# Fitting an antibody Fv to a bacterial carrier-like domain

Let us begin with the surface the binder covered: a patch of loops and strand, with parts of helices alongside, offering exposed backbone, acidic side chains and some hydrophobic ground. It belonged to a bacterial target, the putative Se/S carrier protein-like domain-containing protein.

Target sequence: MNAQQYCVFLFPSVSYVLKAEKILKDRKIDHKLIPVPRQISADCGVCLRIAVDQQEIVVGMLQGTADWESMVLL

Starting Fv: VH: QVQLVQSGAEVKKPGASVKVSCKASGYTFTDGFMHWVRQAPGQGLEWMGRIVPEDGRTKYAPRLQDRVTMTRDTSTSTVYMELSSLRSEDTAVYYCAREKDNNGLDYWGQGTTVTVSS VL: DVVMTQSPLSLPVTLGQPASISCKSSQSLSYINSKYSLHWFQQRPGQSPRRLIYKASNRASGVPDRFSGSGSGTDFTLKISRVEAEDVGVYYCMQRLQYPLTFGQGTRLEIK

The predicted pose of the binder on its target:
């Protein structure tokens, strides 16, 4: 039994996160909005979590539409 | 065609402030990020910070954060960088540069020379 | 801060010969497996920088195919297969993995 690996996309604001989530919903990509983990940032915020194996597909979907700031493996 | 056009050269005395403008055209101004990078005479490139034109949020280089302010005006598609308490070592060419899709700084302004001398 | 170290800092080259510029980072620049937040810029004399290579190996639009980028982890290389007179200038690598963004010191390419 293997644990699913995740990464998170950080965005400059909540409005960017919601724009990105709409794109993923429209394309039926499994995702979750989670609080930014404290080990990544002391600031409160929301980030977009996806399965690691979806990273390249999601980067492609967000290009030109929803600029992300950074990406972190969990 | 993407264009970033900066304001003209400035000569300032130590202790003054300077505000450089960068007017964007040829793309949706609220997309992506706008960075400021400076270059002292004969020296390399130093990142100063970036602004998100959509909402005005900023990140600054720690060395400059007490003296730099970046703002934008979406109605004129213009970004501003203000550097206060100028010193002679702030003499440099100041560039604005766009970032889209995390593909680096794809378009650069023509540069604005700021000279700080007594 | 991520320290970016370029070598050589001065690179005299004979026209038509290859040139190679090294860029090393103080930590890995990987953001996705096999993808790196490392970009290359060219600054011709008296001009603004222009992007040459993004994400280590992708040639920017309008950049001649004699320019190529490679590398992984902490070690990156910019190559020019046959140097032309218009290639004179200073070349910079830059990391975008984390703030503050940092550049290498620059490599000055000259025709000898």

All the structures and binding effects here came from computation, not measurement. Numbering runs sequentially along each chain, and binder residues are labelled heavy or light.

At the start, the heavy chain lay over target Pro12, Ser13 and Tyr16 and the loop from Gln63 to Trp68. The light chain reached target Gln55, Glu56 and Met71, and both chains met at target Glu69. Each candidate was compared with the parent sequence, meaning the best design up to then.

## 1. Heavy G32N / light K35F

The first change was heavy G32N / light K35F, and the predicted hold was looser. In the parent, heavy Gly32 in CDR-H1 hydrogen-bonded through its backbone to target Asp67, while light Lys35 in CDR-L1 only grazed target Glu56. The candidate could not be placed reliably, so neither substitution could be singled out.

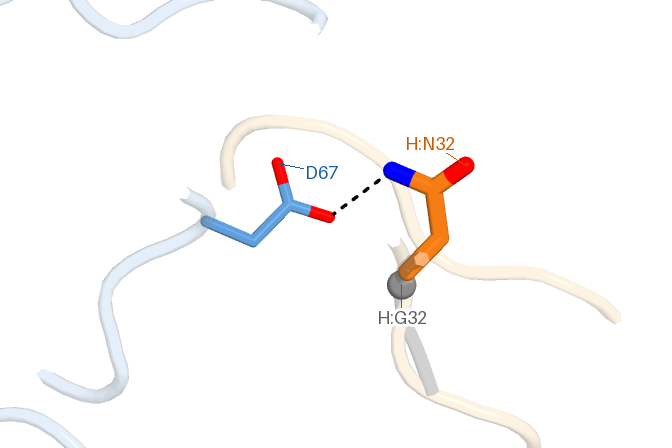
Heavy G32N beside target Asp67, with the old side chain in gray, the new one in orange and target residues in blue. Throughout, dashed lines are the polar contacts of just the one model drawn; only those that persist from model to model count as bonds in the text.

## 2. Light R96S/Y99H

With light R96S/Y99H, the target was expected to be held more weakly. Both CDR-L3 residues had hydrogen-bonded to target Glu69, the arginine to its backbone. No dependable complex emerged, but the shorter side chains may have fallen short of that glutamate.

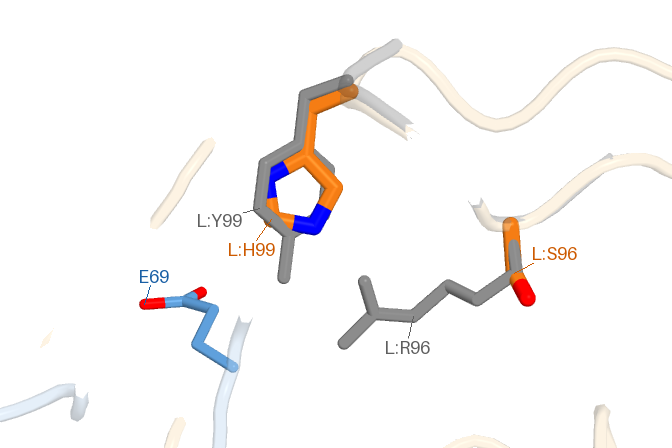
Light R96S/Y99H near target Glu69, with the candidate laid onto the parent's pose.

## 3. Heavy D55H

Against the parent sequence, heavy D55H was predicted to be the weaker binder. This CDR-H2 aspartate had hydrogen-bonded to target Ser13. The new arrangement was uncertain, though a ring may simply have been too bulky there.

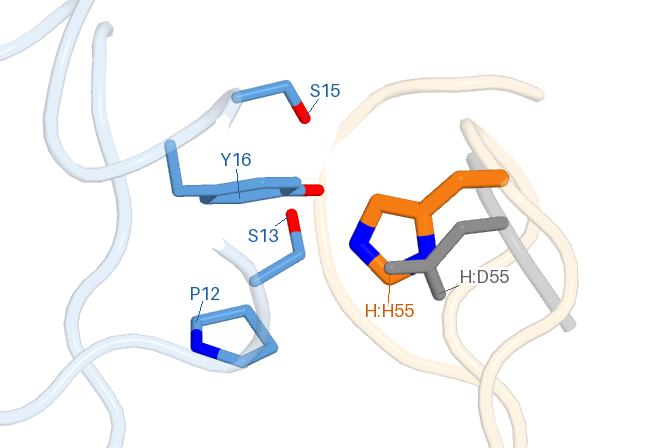
Heavy D55H with target Pro12, Ser13, Ser15 and Tyr16.

## 4. Heavy D101N / light Y31F

Next came heavy D101N / light Y31F, and the modelled grip loosened. Heavy Asp101 in CDR-H3 had rested on target Gln63 and hydrogen-bonded to Gly64 and Asp67, despite sharing the latter's negative charge. Light Tyr31 had leaned on target Trp68. Removing a repulsion sounds helpful, but with no trustworthy pose for the pair, the contacts left the loss unexplained.

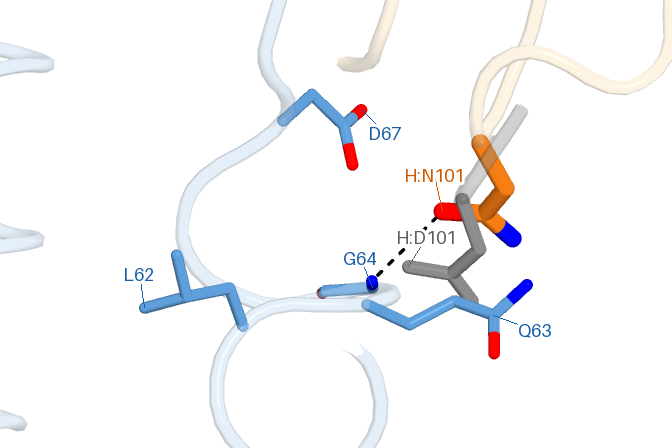
Heavy D101N with target Leu62, Gln63, Gly64 and Asp67.

## 5. Heavy D101N / light I32G

Adopting heavy D101N / light I32G was predicted to weaken the hold. Light Ile32 in CDR-L1 had nestled against target Gln55, Glu56 and Met71. Glycine has no side chain to fill that space, a plausible cost, although the binding mode was unresolved and the substitutions came together.

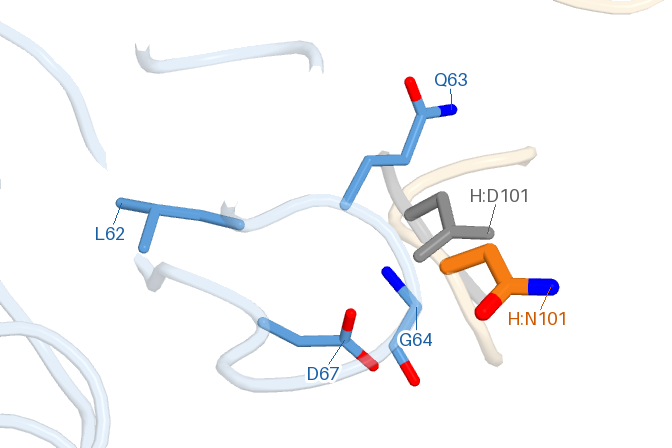
Heavy D101N beside target Gln63, Gly64 and Asp67.

## 6. Heavy G32R/R57H

Heavy G32R/R57H was computed to bind about as well as the parent sequence, which stayed in place. Heavy Arg32 only brushed target Gly64 and Asp67, without the old backbone bond, while heavy His57 settled against target Ser13, which the arginine had hardly reached.

Elsewhere, heavy Asp55 gained a hydrogen bond to target Ser15, and light Tyr31 moved from target Trp68 to Met71. Heavy Lys100 lost its salt bridge to target Asp67, and light Tyr99 its hydrogen bond to target Glu69. Gains and losses apparently cancelled.

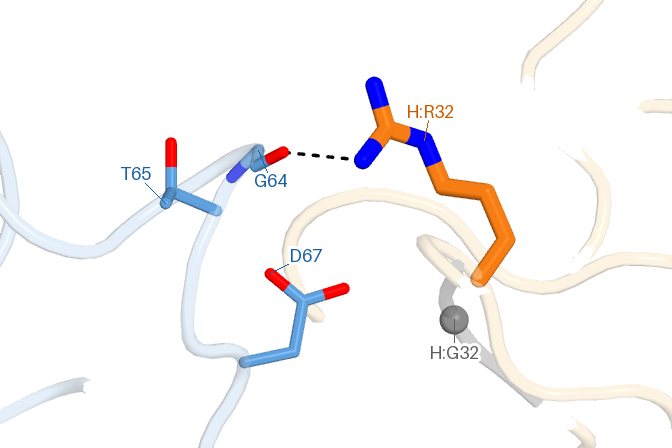
Heavy G32R with target Gly64, Thr65 and Asp67.

## 7. Heavy D55W

Here the substitution was heavy D55W, and the predicted hold was looser. The aspartate that had bonded to target Ser13 gave way to a large indole, and no convincing pose was found. As with histidine, crowding was a reasonable suspicion.

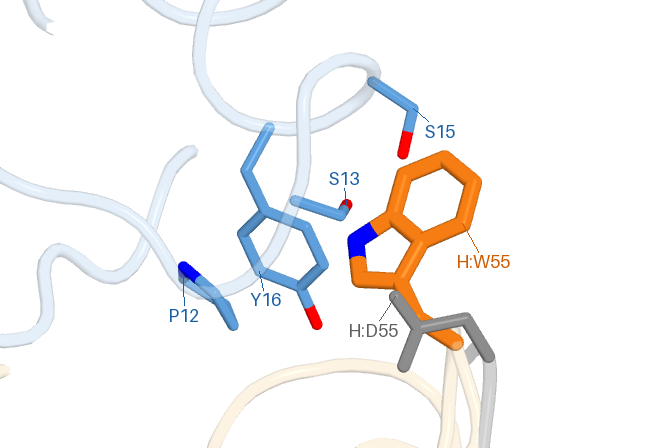
Heavy D55W laid onto the parent's pose, near target Pro12, Ser13, Ser15 and Tyr16.

## 8. Heavy D55T

With heavy D55T, the target was expected to be held about equally tightly, and the parent was kept. Threonine lost the hydrogen bond and merely skimmed target Ser13. Notice what that suggested: the bond was dispensable, and the two rings had more likely suffered for their size.

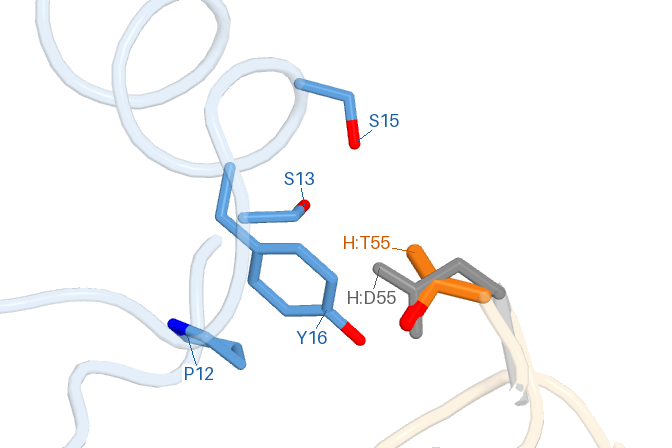
Heavy D55T with target Pro12, Ser13, Ser15 and Tyr16.

## 9. Heavy G32N/D101E

Compared with the parent sequence, heavy G32N/D101E was modelled as the weaker binder. Both original residues had made backbone hydrogen bonds to target Asp67. Glutamate kept the negative charge and added length, perhaps awkwardly, but the geometry was too uncertain to say.

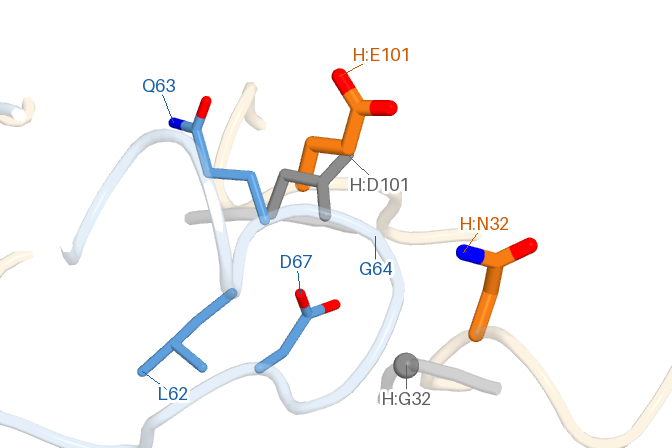
Heavy G32N/D101E with target Leu62, Gln63, Gly64 and Asp67.

## 10. Heavy D101N / light K35P

The change was heavy D101N / light K35P, and the computed grip slackened. Heavy Asp101 had engaged the target loop around Gly64, whereas light Lys35 had made little contact. Proline restricts the backbone and might have distorted CDR-L1, though there was no reliable structure to check.

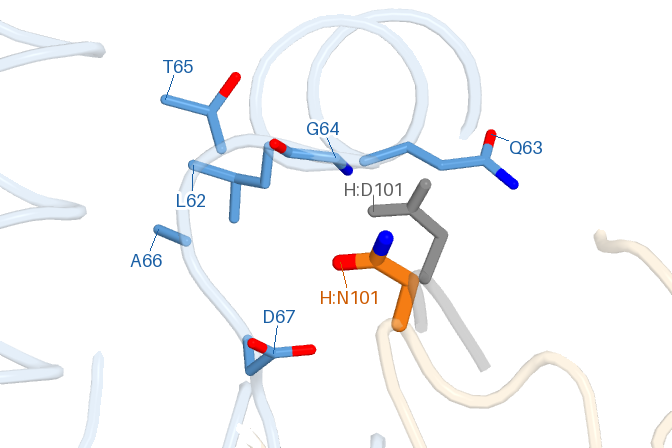
Heavy D101N along the target stretch from Leu62 to Asp67.

## 11. Heavy D31L

With heavy D31L, the target was predicted to be held more tightly, and this became the parent sequence. The CDR-H1 aspartate had scarcely met target Asp67, whereas leucine lay against target Gly64 and Thr65. Trading a negative charge near an acidic residue for nonpolar packing probably suited this loop.

The neighbours shifted too. Heavy Phe33 reached target Trp68, while light Tyr31 left that residue for target Met71 and a backbone-to-backbone bond with Leu73. The gain came despite losing the bond from heavy Asp55 to target Ser13 and the salt bridge from heavy Lys100 to target Asp67.

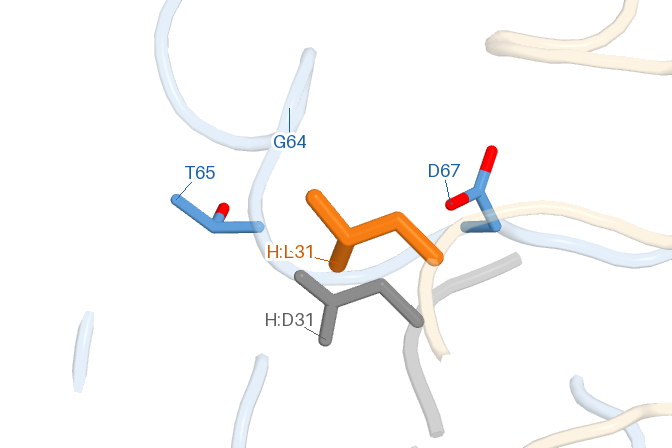
Heavy D31L with target Gly64, Thr65 and Asp67.

## 12. Light Y31W/I32P

Against the new parent, light Y31W/I32P was predicted to be a far weaker binder. Light Tyr31 had contacted target Met71 and Leu73, and light Ile32 had sat among target Cys7, Val52, Gln55 and Met71. The candidate had no well-defined placement. A larger ring beside a rigid proline may have spoiled the fit to this largely hydrophobic patch.

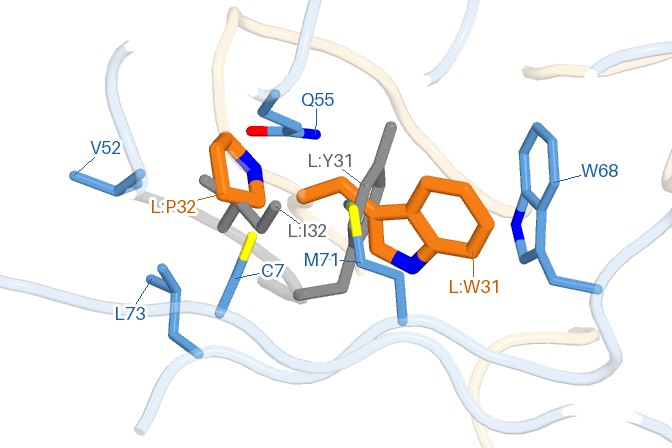
Light Y31W/I32P with target Cys7, Val52, Gln55, Trp68, Met71 and Leu73.

## 13. Heavy F33W/R57S

Then came heavy F33W/R57S; the modelled hold tightened, and both substitutions were carried forward. Heavy Phe33 had covered target Pro12, Asp67, Trp68 and Glu69. Tryptophan, with its broader ring and NH donor, kept these and added packing and a hydrogen bond with target Tyr16. Heavy Ser57 gave up the arginine's packing against target Ser13 and only grazed Pro12.

Meanwhile, heavy Asp55 bonded to target Ser13 and Ser15, and the backbone of heavy Asp101 to target Gln63. Heavy Leu31 left target Gly64, and heavy Gly32 and light Tyr31 lost their backbone bonds. The indole offered a tempting explanation, but the credit belonged to the pair.

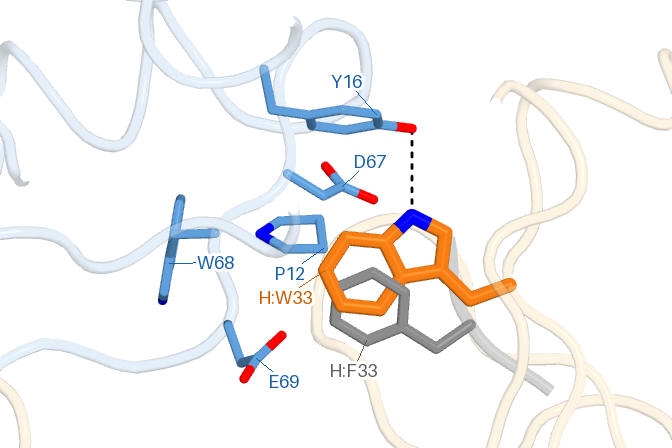
Heavy F33W with target Pro12, Tyr16, Asp67, Trp68 and Glu69.

## 14. Heavy W33A/N103Q

Adopting heavy W33A/N103Q was expected to leave the target held far more weakly. Heavy Trp33 had bridged the target segments around Tyr16 and Trp68, while heavy Asn103 in CDR-H3 had only skirted target Gln63. Losing the ring seemed the likelier cause, although it was not tested alone and no credible complex was obtained.

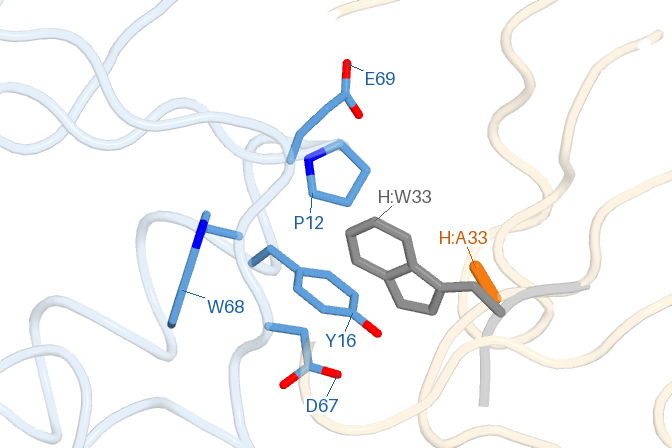
Heavy W33A laid onto the parent's pose, with target Pro12, Tyr16, Asp67, Trp68 and Glu69.

## 15. Heavy D101N / light Y31I

Relative to the parent sequence, heavy D101N / light Y31I was predicted to be the stronger binder, and both were kept. Heavy Asn101 preserved the aspartate's contacts with target Gln63, Gly64 and Asp67 without the charge repulsion. Light Ile31 made no lasting contact where tyrosine had met target Met71.

Heavy Leu31 gained packing against target Thr65, as did light Ile32 against target Cys7. Heavy Lys100 bonded to the backbone of target Gly64, while light Arg96 lost its bond to that of Glu69. Recall that heavy D101N had appeared in three losing candidates. Its partner and its parent both differed here, so its own contribution remained unknown.

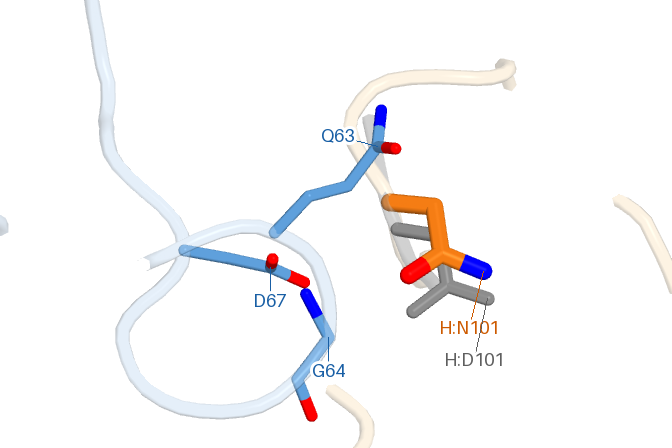
Heavy D101N with target Gln63, Gly64 and Asp67.

## What this target wanted

That last candidate was the best overall, carrying heavy D31L/F33W/R57S/D101N and light Y31I. It was predicted to bind far better than the start, with a confidently modelled interface.

Final Fv: VH: QVQLVQSGAEVKKPGASVKVSCKASGYTFTLGWMHWVRQAPGQGLEWMGRIVPEDGSTKYAPRLQDRVTMTRDTSTSTVYMELSSLRSEDTAVYYCAREKNNNGLDYWGQGTTVTVSS VL: DVVMTQSPLSLPVTLGQPASISCKSSQSLSIINSKYSLHWFQQRPGQSPRRLIYKASNRASGVPDRFSGSGSGTDFTLKISRVEAEDVGVYYCMQRLQYPLTFGQGTRLEIK

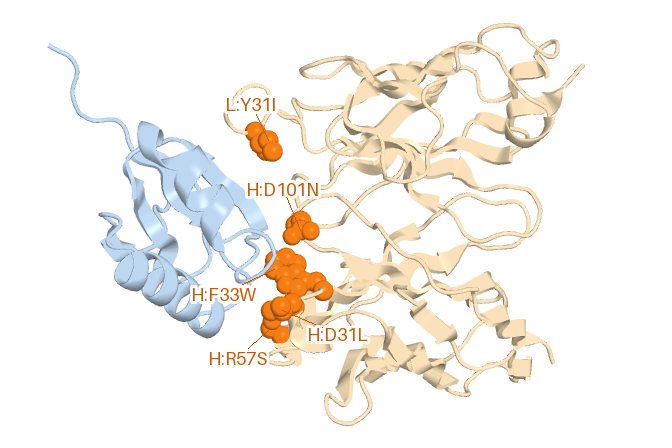
The whole final complex, with the target in pale blue, the binder in pale orange and side chains that differ from the start as orange spheres.

So what should we take away? The predictions favored a large aromatic at heavy 33, spanning target Pro12, Tyr16 and Asp67 to Glu69. Along the target loop around Gly64, they favored nonpolar leucine at heavy 31 and, in the final setting, neutral asparagine at heavy 101, with heavy Lys100 and Asn102 bonding to target backbone.

In the favored model, target Glu69 received salt bridges from heavy Arg50 and light Arg96 and a hydrogen bond from light Tyr99. Heavy Val52 and Glu54 lay against target Tyr16, the glutamate also pairing with target Lys19. Hydrophobic light Ile32 covered target Cys7 and Met71 to Leu73, while light Asn33 bonded to target Gln55.

Finally, the predictions favored a small polar side chain at heavy 55 and argued against rings there. Less directly, since these substitutions came in pairs, they discouraged alanine at heavy 33, asparagine at heavy 32, glycine or proline at light 32, and shortening the light-chain partners of target Glu69.